How do you cover an oily patch on a protein when charged side chains crowd its edges? Hydrophobic groups gain from being buried, but charges pay for losing their water unless they find a partner. The invasion protein IalB, from Alphaproteobacteria, poses this problem with a stretch of β-strands that mixes valine and leucine with acidic residues, beside a charged loop.

The target sequence: MSVLKSVALSAVGAIFLASSAGADTFEKYGEVEGWKVFADNEKQSCLIEAVDAAENVVQMGLTSDKSAAYVGVFTKAKTDIKSGDKEAVVIDIDGDLYVGEATGMRGNITKGYSGGYVLSDDPKFVEDVAKKYIMTVFPEKEYAFSVNLAGTYKAIEMVKKCNAELNG

The starting binder, a nanobody: QVQLVESGGGLVQAGGSLRLSCAASGSISNVKLMGWYRQAPGKQRELVAAILSSGSTYYADSVKGRFTISRDNAKNTVYLQMNSLKPGDTAVYYCNLLKKRGSKYEEYWGQGTQVTVSS

Folding the sequences together gives this model.
């Protein structure tokens, strides 16, 4: 049984809402080195988010039951991911590859974005996103984009404090 | 280039088993991922399982616990053991391969093999 599939896809829509002015269930907890930290009071979980100049979005956090880490990756670029597709989302973190499932998101609260989540309970996954330098999203596709991971270590430490406060 | 040849598909009763194979040949250096997708008539294609060069595996929830992906590195062959098959597993199964050349990834697909699960 996959812990990853028991997490509702509402996290995708809610995570996009964390960046918007209309996100009532998300409170900005802080910001460090270009990463915004939000508390999701409904799910009792904190996350980080960055948006680049091309409006690509990267989000990172823990699942609601806190058994796994996730990296959400989304682009406004034209993709071949259709609504309802279960295509692979592939990310490359300085040569280490991770796989998740894409969701075609059309006509929902995050209009114009395509992407998905990579989830893992392997500690190496968290270590890579915190300590390595470049993540390439969709590296096998024409719509690949790069994410500078600078600041994630400090942002993840802030997320840990945020999560401890929600649980306390 | 890379050629992918799937085999092992066929007709099987619900509850039965099949083992799919996908042999890779050609320019097969630096393979990072091999995996399986499936597509049923009138449905969208979905990722079923993948195995990374690290040995890590991915499974769609619909097949977890019933399907097992494995790899024989010496033969550059990936296998999908499919147990407890259900009519909903009926689809064409496609092998997929990602390899890295320099800083870029290349993606390759097989021709597909039909799996039909009767009630």
């Amino acid at each position: 049984m996959s812990v990853l599939k028991s997490v509702a896809l509402s996290a995708v829509g809610a995570i996009f809402l964390a960046s918007s002015a209309g996100a009532d269930t998300f409170e900005k907890y802080g910001e460090v080195e270009g990463w915004k930290v939000f508390a999701d009071n409904e799910k009792q979980s904190c996350l980080i988010e960055a948006v680049d100049a091309a409006e690509n979005v990267v989000q990172m956090g823990l699942t609601s039951d806190k058994s796994a880490a996730y990296v959400g990756v989304f682009t406004k670029a034209k993709t071949d991911i259709k609504s309802g597709d279960k295509e692979a989302v592939v990310i490359d973190i300085d040569g280490d590859l991770y796989v998740g499932e894409a969701t075609g998101m059309r006509g929902n609260i995050t209009k114009g974005y395509s992407g998905g989540y990579v989830l893992s309970d392997d500690p190496k996954f968290v270590e890579d996103v915190a300590k390595k330098y470049i993540m390439t999203v969709f590296p096998e596709k024409e719509y690949a984009f790069s994410v500078n991971l600078a600041g994630t270590y400090k942002a993840i430490e802030m997320v840990k404090k945020c999560n401890a406060e929600l649980n306390g | 280039q890379v050629q992918l040849v799937e085999s092992g598909g066929g007709l099987v009763q619900a509850g039965g088993s099949l083992r799919l194979s996908c042999a890779a040949s050609g320019s097969i250096s630096n393979v990072k991922l091999m995996g399986w997708y499936r597509q049923a008539p009138g449905k969208q294609r979905e990722l079923v399982a993948a195995i990374l060069s690290s040995g890590s595996t991915y499974y769609a929830d619909s097949v977890k616990g019933r399907f097992t992906i494995s790899r024989d590195n010496a033969k550059n062959t990936v296998y999908l053991q499919m147990n407890s098959l259900k009519p909903g597993d009926t689809a064409v199964y496609y092998c997929n391969l990602l390899k890295k050349r320099g800083s870029k990834y290349e993606e390759y697909w097989g021709q597909g093999t039909q799996v039909t699960v009767s009630s």

Both chains are numbered sequentially, with no antibody numbering scheme. All structures and binding changes here are computed rather than measured, and come from a model's assessment of each variant's interface.

At the outset, the nanobody's framework lies along target residues 83 to 88, CDR1 and CDR2 meet the target's L97 and V99, and CDR3 reaches D92 and the loop bearing E140 and K141. Each mutant is built from, and compared with, the best design so far, the incumbent. Substitutions always refer to the binder.

The first mutant is Y58F, in CDR2, where the tyrosine only grazes the target's V99 and E101. It ranks about the same. The phenylalanine settles against V99, G100 and E101, but framework contacts with target residues 86 to 88 are lost, and binder D61 nears the like-charged E101. Gains and losses may cancel, and Y58 stays.

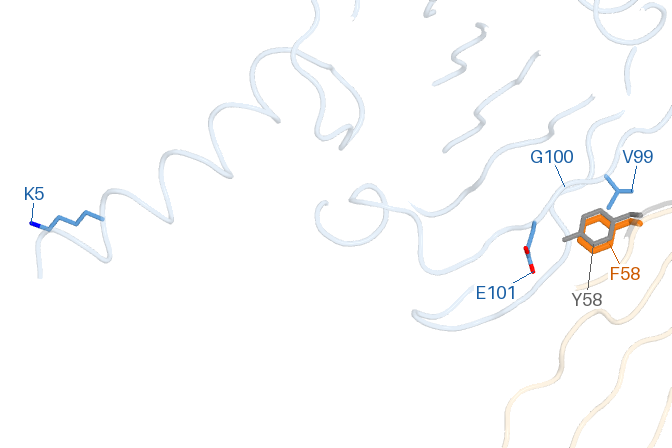
Y58F beside the target's V99, G100 and E101, with the old side chain in gray, the new one in orange and target residues in blue. Throughout, dashed lines are the polar contacts of just the one model drawn; the text goes by what most predictions agree on, which may be fewer bonds.

L98I alters a CDR3 leucine that rests against the target's V90 and E140. The substitution is predicted to boost binding, and the mutant becomes the incumbent. Isoleucine keeps E140 and gives up V90, so the contacts don't explain the gain. Its branching near the backbone may help hold the strand in shape.

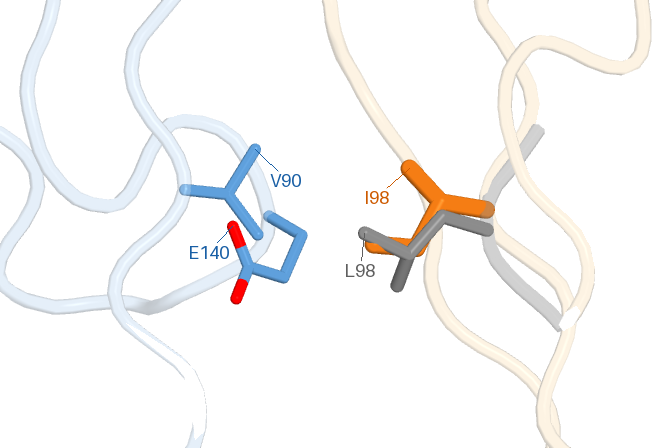
L98I with the target's V90 and E140.

S56W puts a large ring on a CDR2 serine that has no lasting contact with the target. This mutant ranks worse and is dropped. The tryptophan finds only the target's V99, perhaps too little to repay accommodating its bulk in this version of the loop.

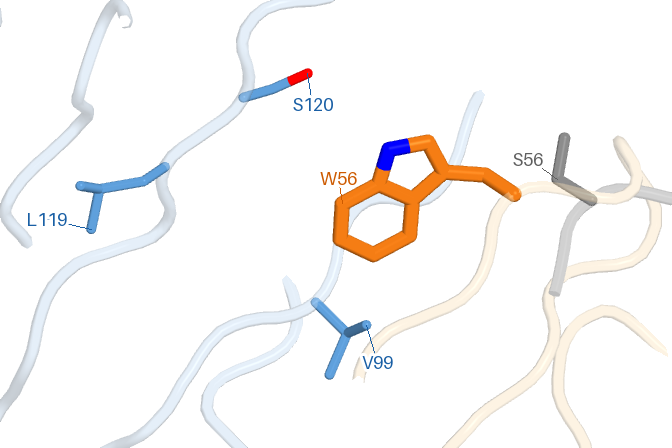
S56W near the target's V99, L119 and S120.

I98V, Y105L and E107D arrive together in CDR3. I98 touches the target's E140; Y105 hydrogen-bonds to D92 and lies against L97, P139 and E140; and E107, next to E140, forms a salt bridge with K141. The mutant ranks far worse, and the model cannot place it reliably. Shrinking all three side chains may leave the loop without enough reach, though no single substitution can be blamed.

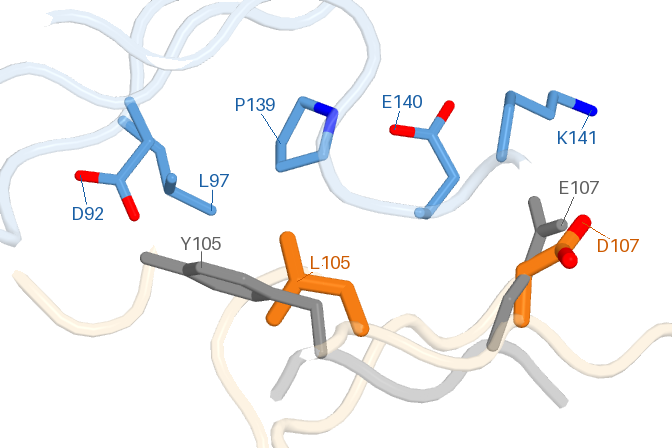
Y105L and E107D with the target's D92, L97, P139, E140 and K141.

The next mutant combines L33P, Y58N and E107I. In the incumbent, CDR1's L33 touches the target's V99, Y58 covers V99 and G100, and E107 pairs with K141. The combination is predicted to diminish binding sharply, leaving no dependable binding geometry. Proline could distort the backbone, asparagine offers less nonpolar surface and isoleucine cannot make a salt bridge, but these effects can't be separated.

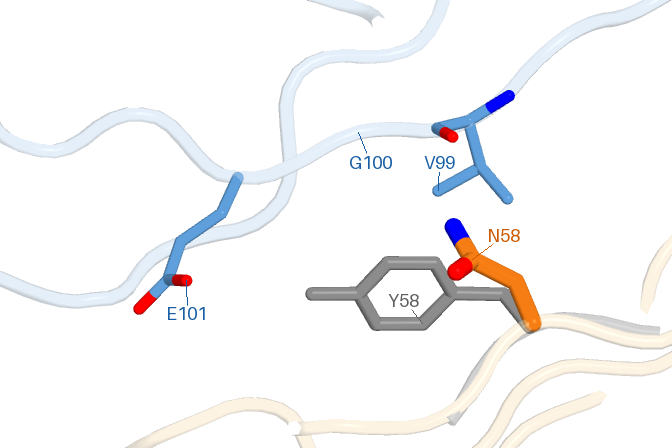
Y58N, laid onto the earlier design's pose, with the target's V99, G100 and E101.

I98Y swaps the isoleucine beside the target's E140 for an aromatic residue. It ranks far worse, with no trustworthy docking. Since leucine and isoleucine both fit here, the longer, rigid tyrosine is probably too large for the space.

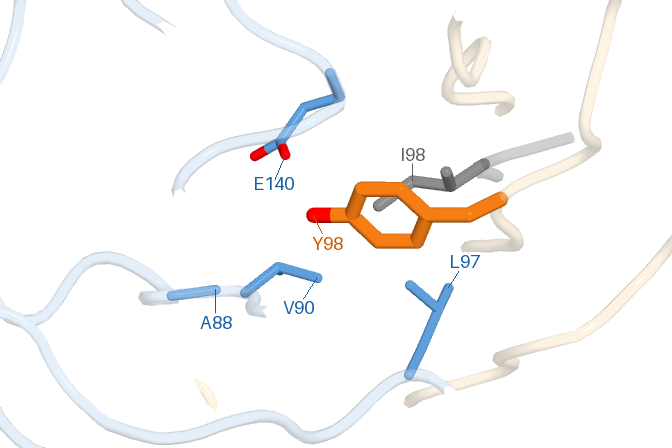
I98Y among the target's A88, V90, L97 and E140.

E107Y removes the glutamate that sits by the target's E140 and pairs with K141. Predicted binding diminishes greatly, and the model settles on no clear arrangement. The salt bridge is no longer possible, but a bulky ring also arrives, so the cause may be shape as much as charge.

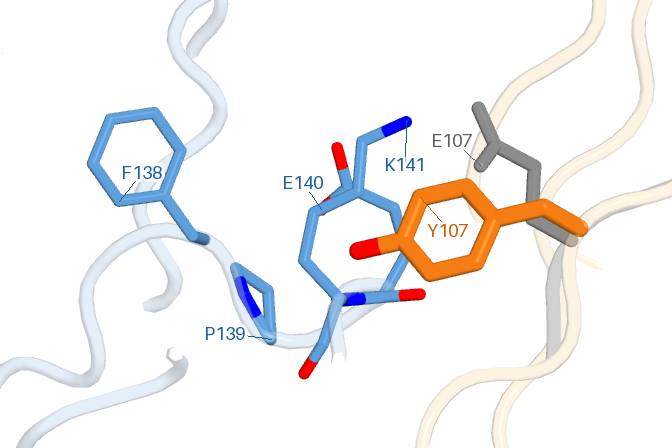
E107Y, laid onto the earlier design's pose, beside target residues F138 to K141.

E107R reverses the charge of that same glutamate, between the target's E140 and K141. The mutant ranks far worse, again without a reliable placement. Arginine could in principle pair with E140, but its broad guanidinium tip may fit poorly here.

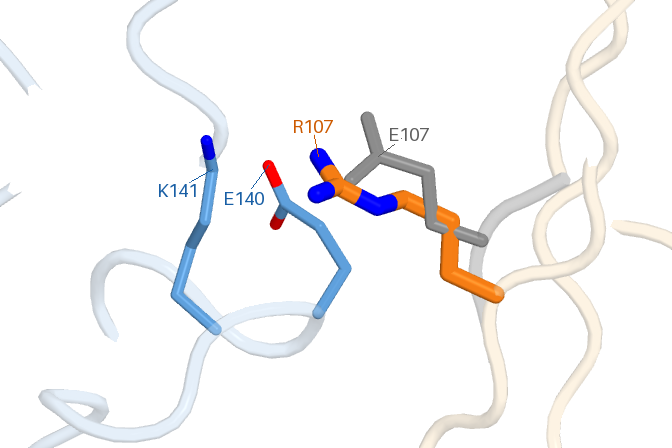
E107R with the target's E140 and K141.

Y58H, I98K and Y105R together replace the binder's contacts with the target's V99 and G100, with E140, and with the surface around D92 and L97. They are predicted to diminish binding severely, and the complex is too uncertain to read. Positive charges might seem suited to acidic neighbours, but they probably substitute poorly for close nonpolar packing.

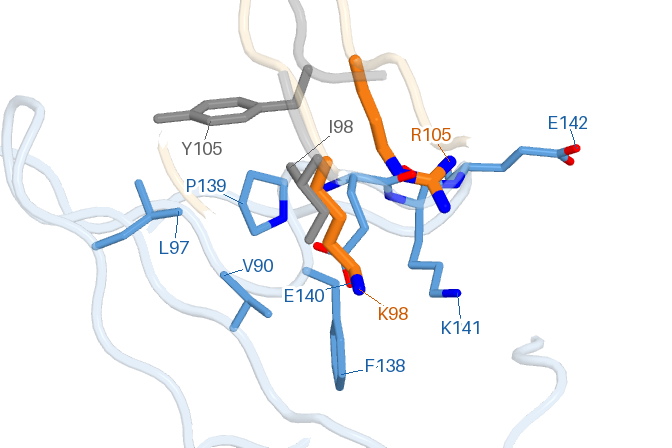
Y105R and I98K, laid onto the earlier design's pose, with the target's V90, L97 and F138 to E142.

Another mutant carries Y58R, K100L and Y105T. Binder Y58 lies over the target's V99 and G100, binder K100 just brushes D92, and Y105 spans D92, L97, P139 and E140. It ranks far worse. The nanobody docks differently, with R58 forming a salt bridge to D92, L100 meeting E101, and T105 hydrogen-bonding to the backbone of L119. Losing both tyrosines may undo the original fit, and the new contacts evidently don't compensate.

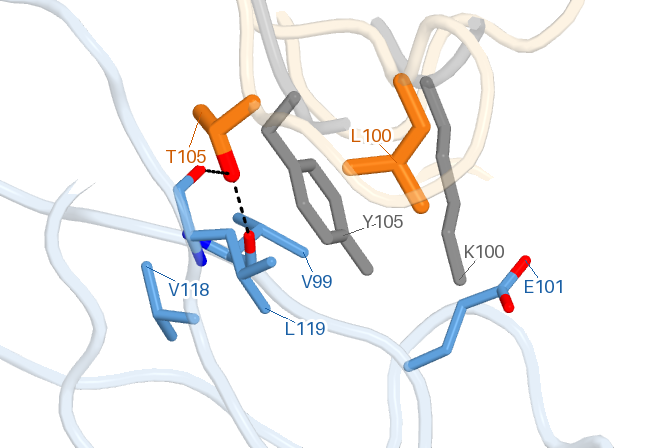
Y105T and K100L, with the old binder laid onto the new pose, near the target's V99, E101, V118 and L119.

A50M, L52N and S56W all fall in CDR2, where A50 hardly reaches the target's V99, L52 leans on L97 and S56 has no stable partner. This mutant ranks better and takes over as incumbent. M50 meets V99, and N52 hydrogen-bonds to the backbone of L97. W56 now spreads across Y98, V99, S120 and D122, with a hydrogen bond to S120, while binder L33 adds V90 and L97. The same tryptophan ranked worse without these companions, which suggests that one or both help position its ring.

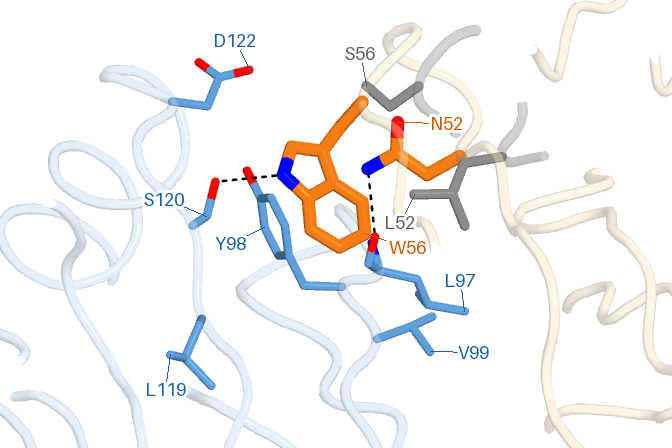
S56W and L52N with the target's L97, Y98, V99, S120 and D122.

Y58H, now by itself, changes the ring over the target's V99 and G100. It is predicted to diminish binding. Histidine keeps those contacts and even adds a hydrogen bond to the V99 backbone. Given that phenylalanine was tolerated earlier, this spot seems to prefer a larger, less polar ring.

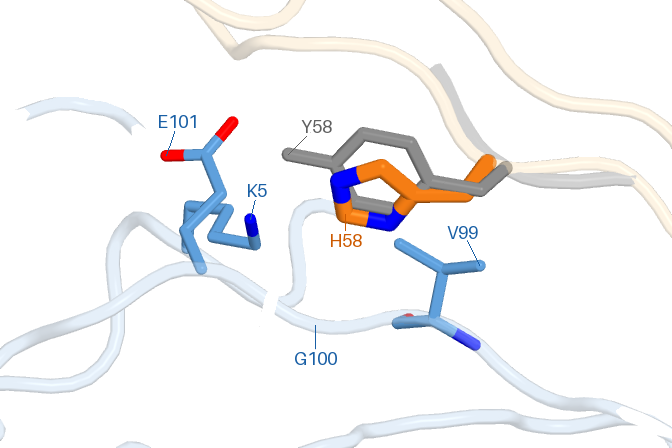
Y58H with the target's V99, G100 and E101.

L33Y enlarges the CDR1 leucine nestled among the target's V90, L97 and V99. The result ranks far worse. Tyrosine still touches L97 and V99 but loses V90, so the flat ring likely cannot sit in this hydrophobic cluster as leucine does.

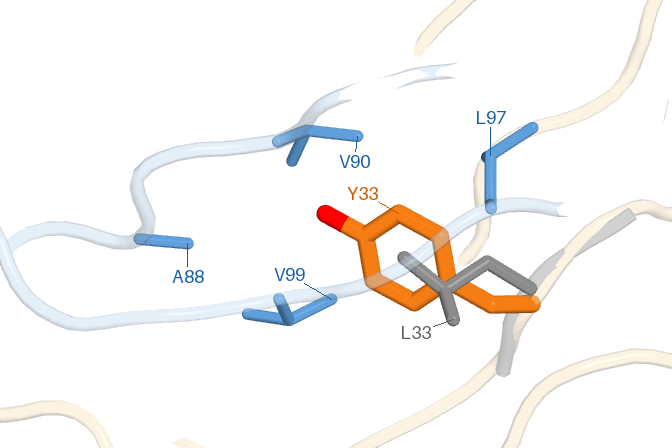
L33Y among the target's A88, V90, L97 and V99.

N52G, W56F and Y105F each remove a side-chain hydrogen bond: to the target's L97 backbone, to S120 and to D92, respectively. The mutant ranks level with the incumbent, which stays. G52 loses touch with the target, F56 keeps Y98 and V99, and F105 retains the tyrosine's packing. The rings appear to matter more than those hydrogen bonds, although offsetting effects are possible.

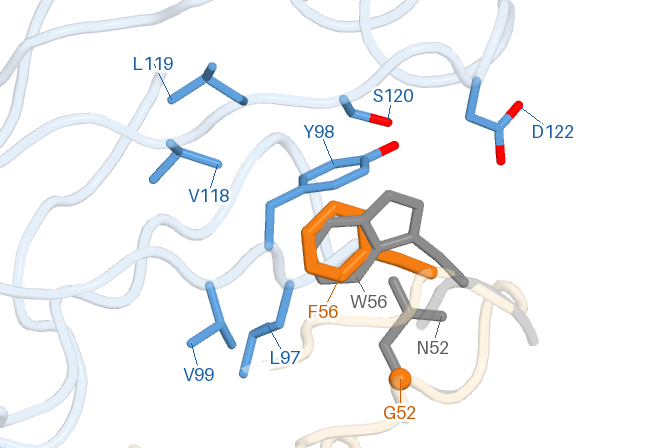
W56F and N52G with the target's L97, Y98, V99, S120 and D122.

E107K puts a positive charge on the residue that neighbours the target's E140 and pairs with K141. Predicted binding is essentially unchanged, and E107 is kept. Lysine trades partners, forming a salt bridge with E140 while sitting near the like-charged K141; binder L33 loses V90, and I98 loses E140. Either charge can therefore find a partner. Arginine's poor showing may reflect its bulkier tip, though it was tested before CDR2 changed.

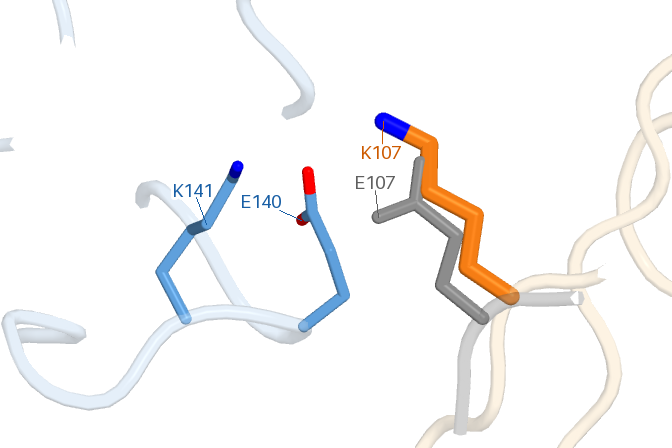
E107K with the target's E140 and K141.

S54F replaces a CDR2 serine that only skims the target's D96. It is predicted to boost binding and becomes the incumbent. The ring lies against D96, Y98 and K124, although binder L33 loses L97. The gain plausibly comes from covering the target's tyrosine and the hydrocarbon stem of its lysine, which serine was too short to reach.

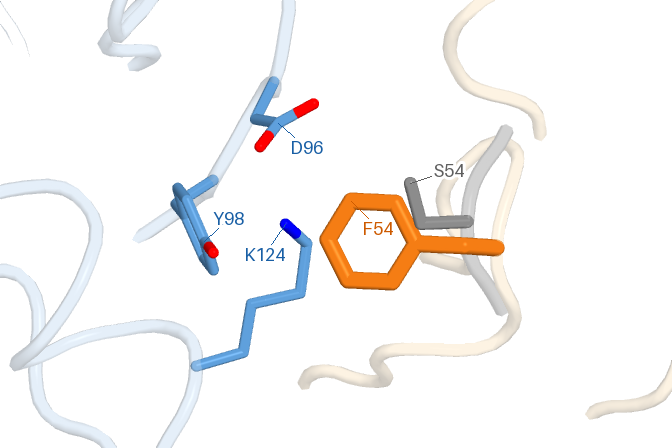
S54F with the target's D96, Y98 and K124.

That mutant is the best overall. It carries A50M, L52N, S54F, S56W and L98I, ranks far better than the starting nanobody, and has a confidently modelled interface.

Its sequence: QVQLVESGGGLVQAGGSLRLSCAASGSISNVKLMGWYRQAPGKQRELVAMINSFGWTYYADSVKGRFTISRDNAKNTVYLQMNSLKPGDTAVYYCNLIKKRGSKYEEYWGQGTQVTVSS

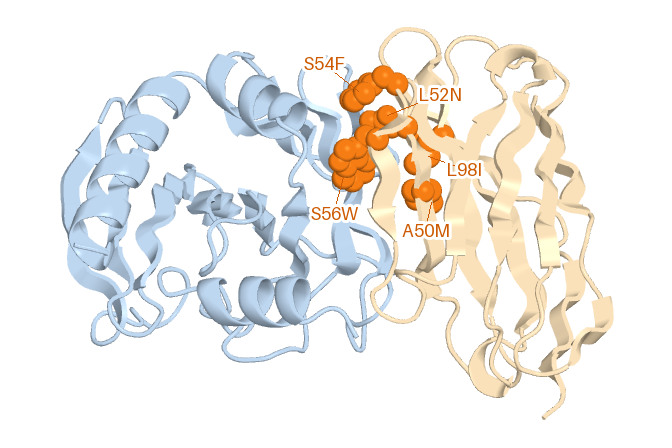
The final complex, with the target in pale blue, the binder in pale orange and side chains that differ from the start as orange spheres.

So what does IalB want from a binder? The predictions favor broad nonpolar cover of its strand from D96 to G100. In CDR2, that means aromatic rings at binder positions 54 and 56, flanking the target's Y98, and tyrosine or phenylalanine at 58, over V99 and G100. Tryptophan at 56 is favored only in the company of M50 and N52.

Nearer the target's V90 and E140, the predictions favor compact aliphatic side chains, with leucine at binder position 33 and isoleucine at 98. Position 105 appears to want an aromatic ring across D92, L97 and the P139 loop, though it was never changed alone. At 107, glutamate or lysine can pair with the loop's charges. The choices to avoid are tyrosine at 33, 98 or 107, histidine at 58, probably arginine at 107, and giving up well-seated hydrophobic side chains in the hope of an extra hydrogen bond or salt bridge.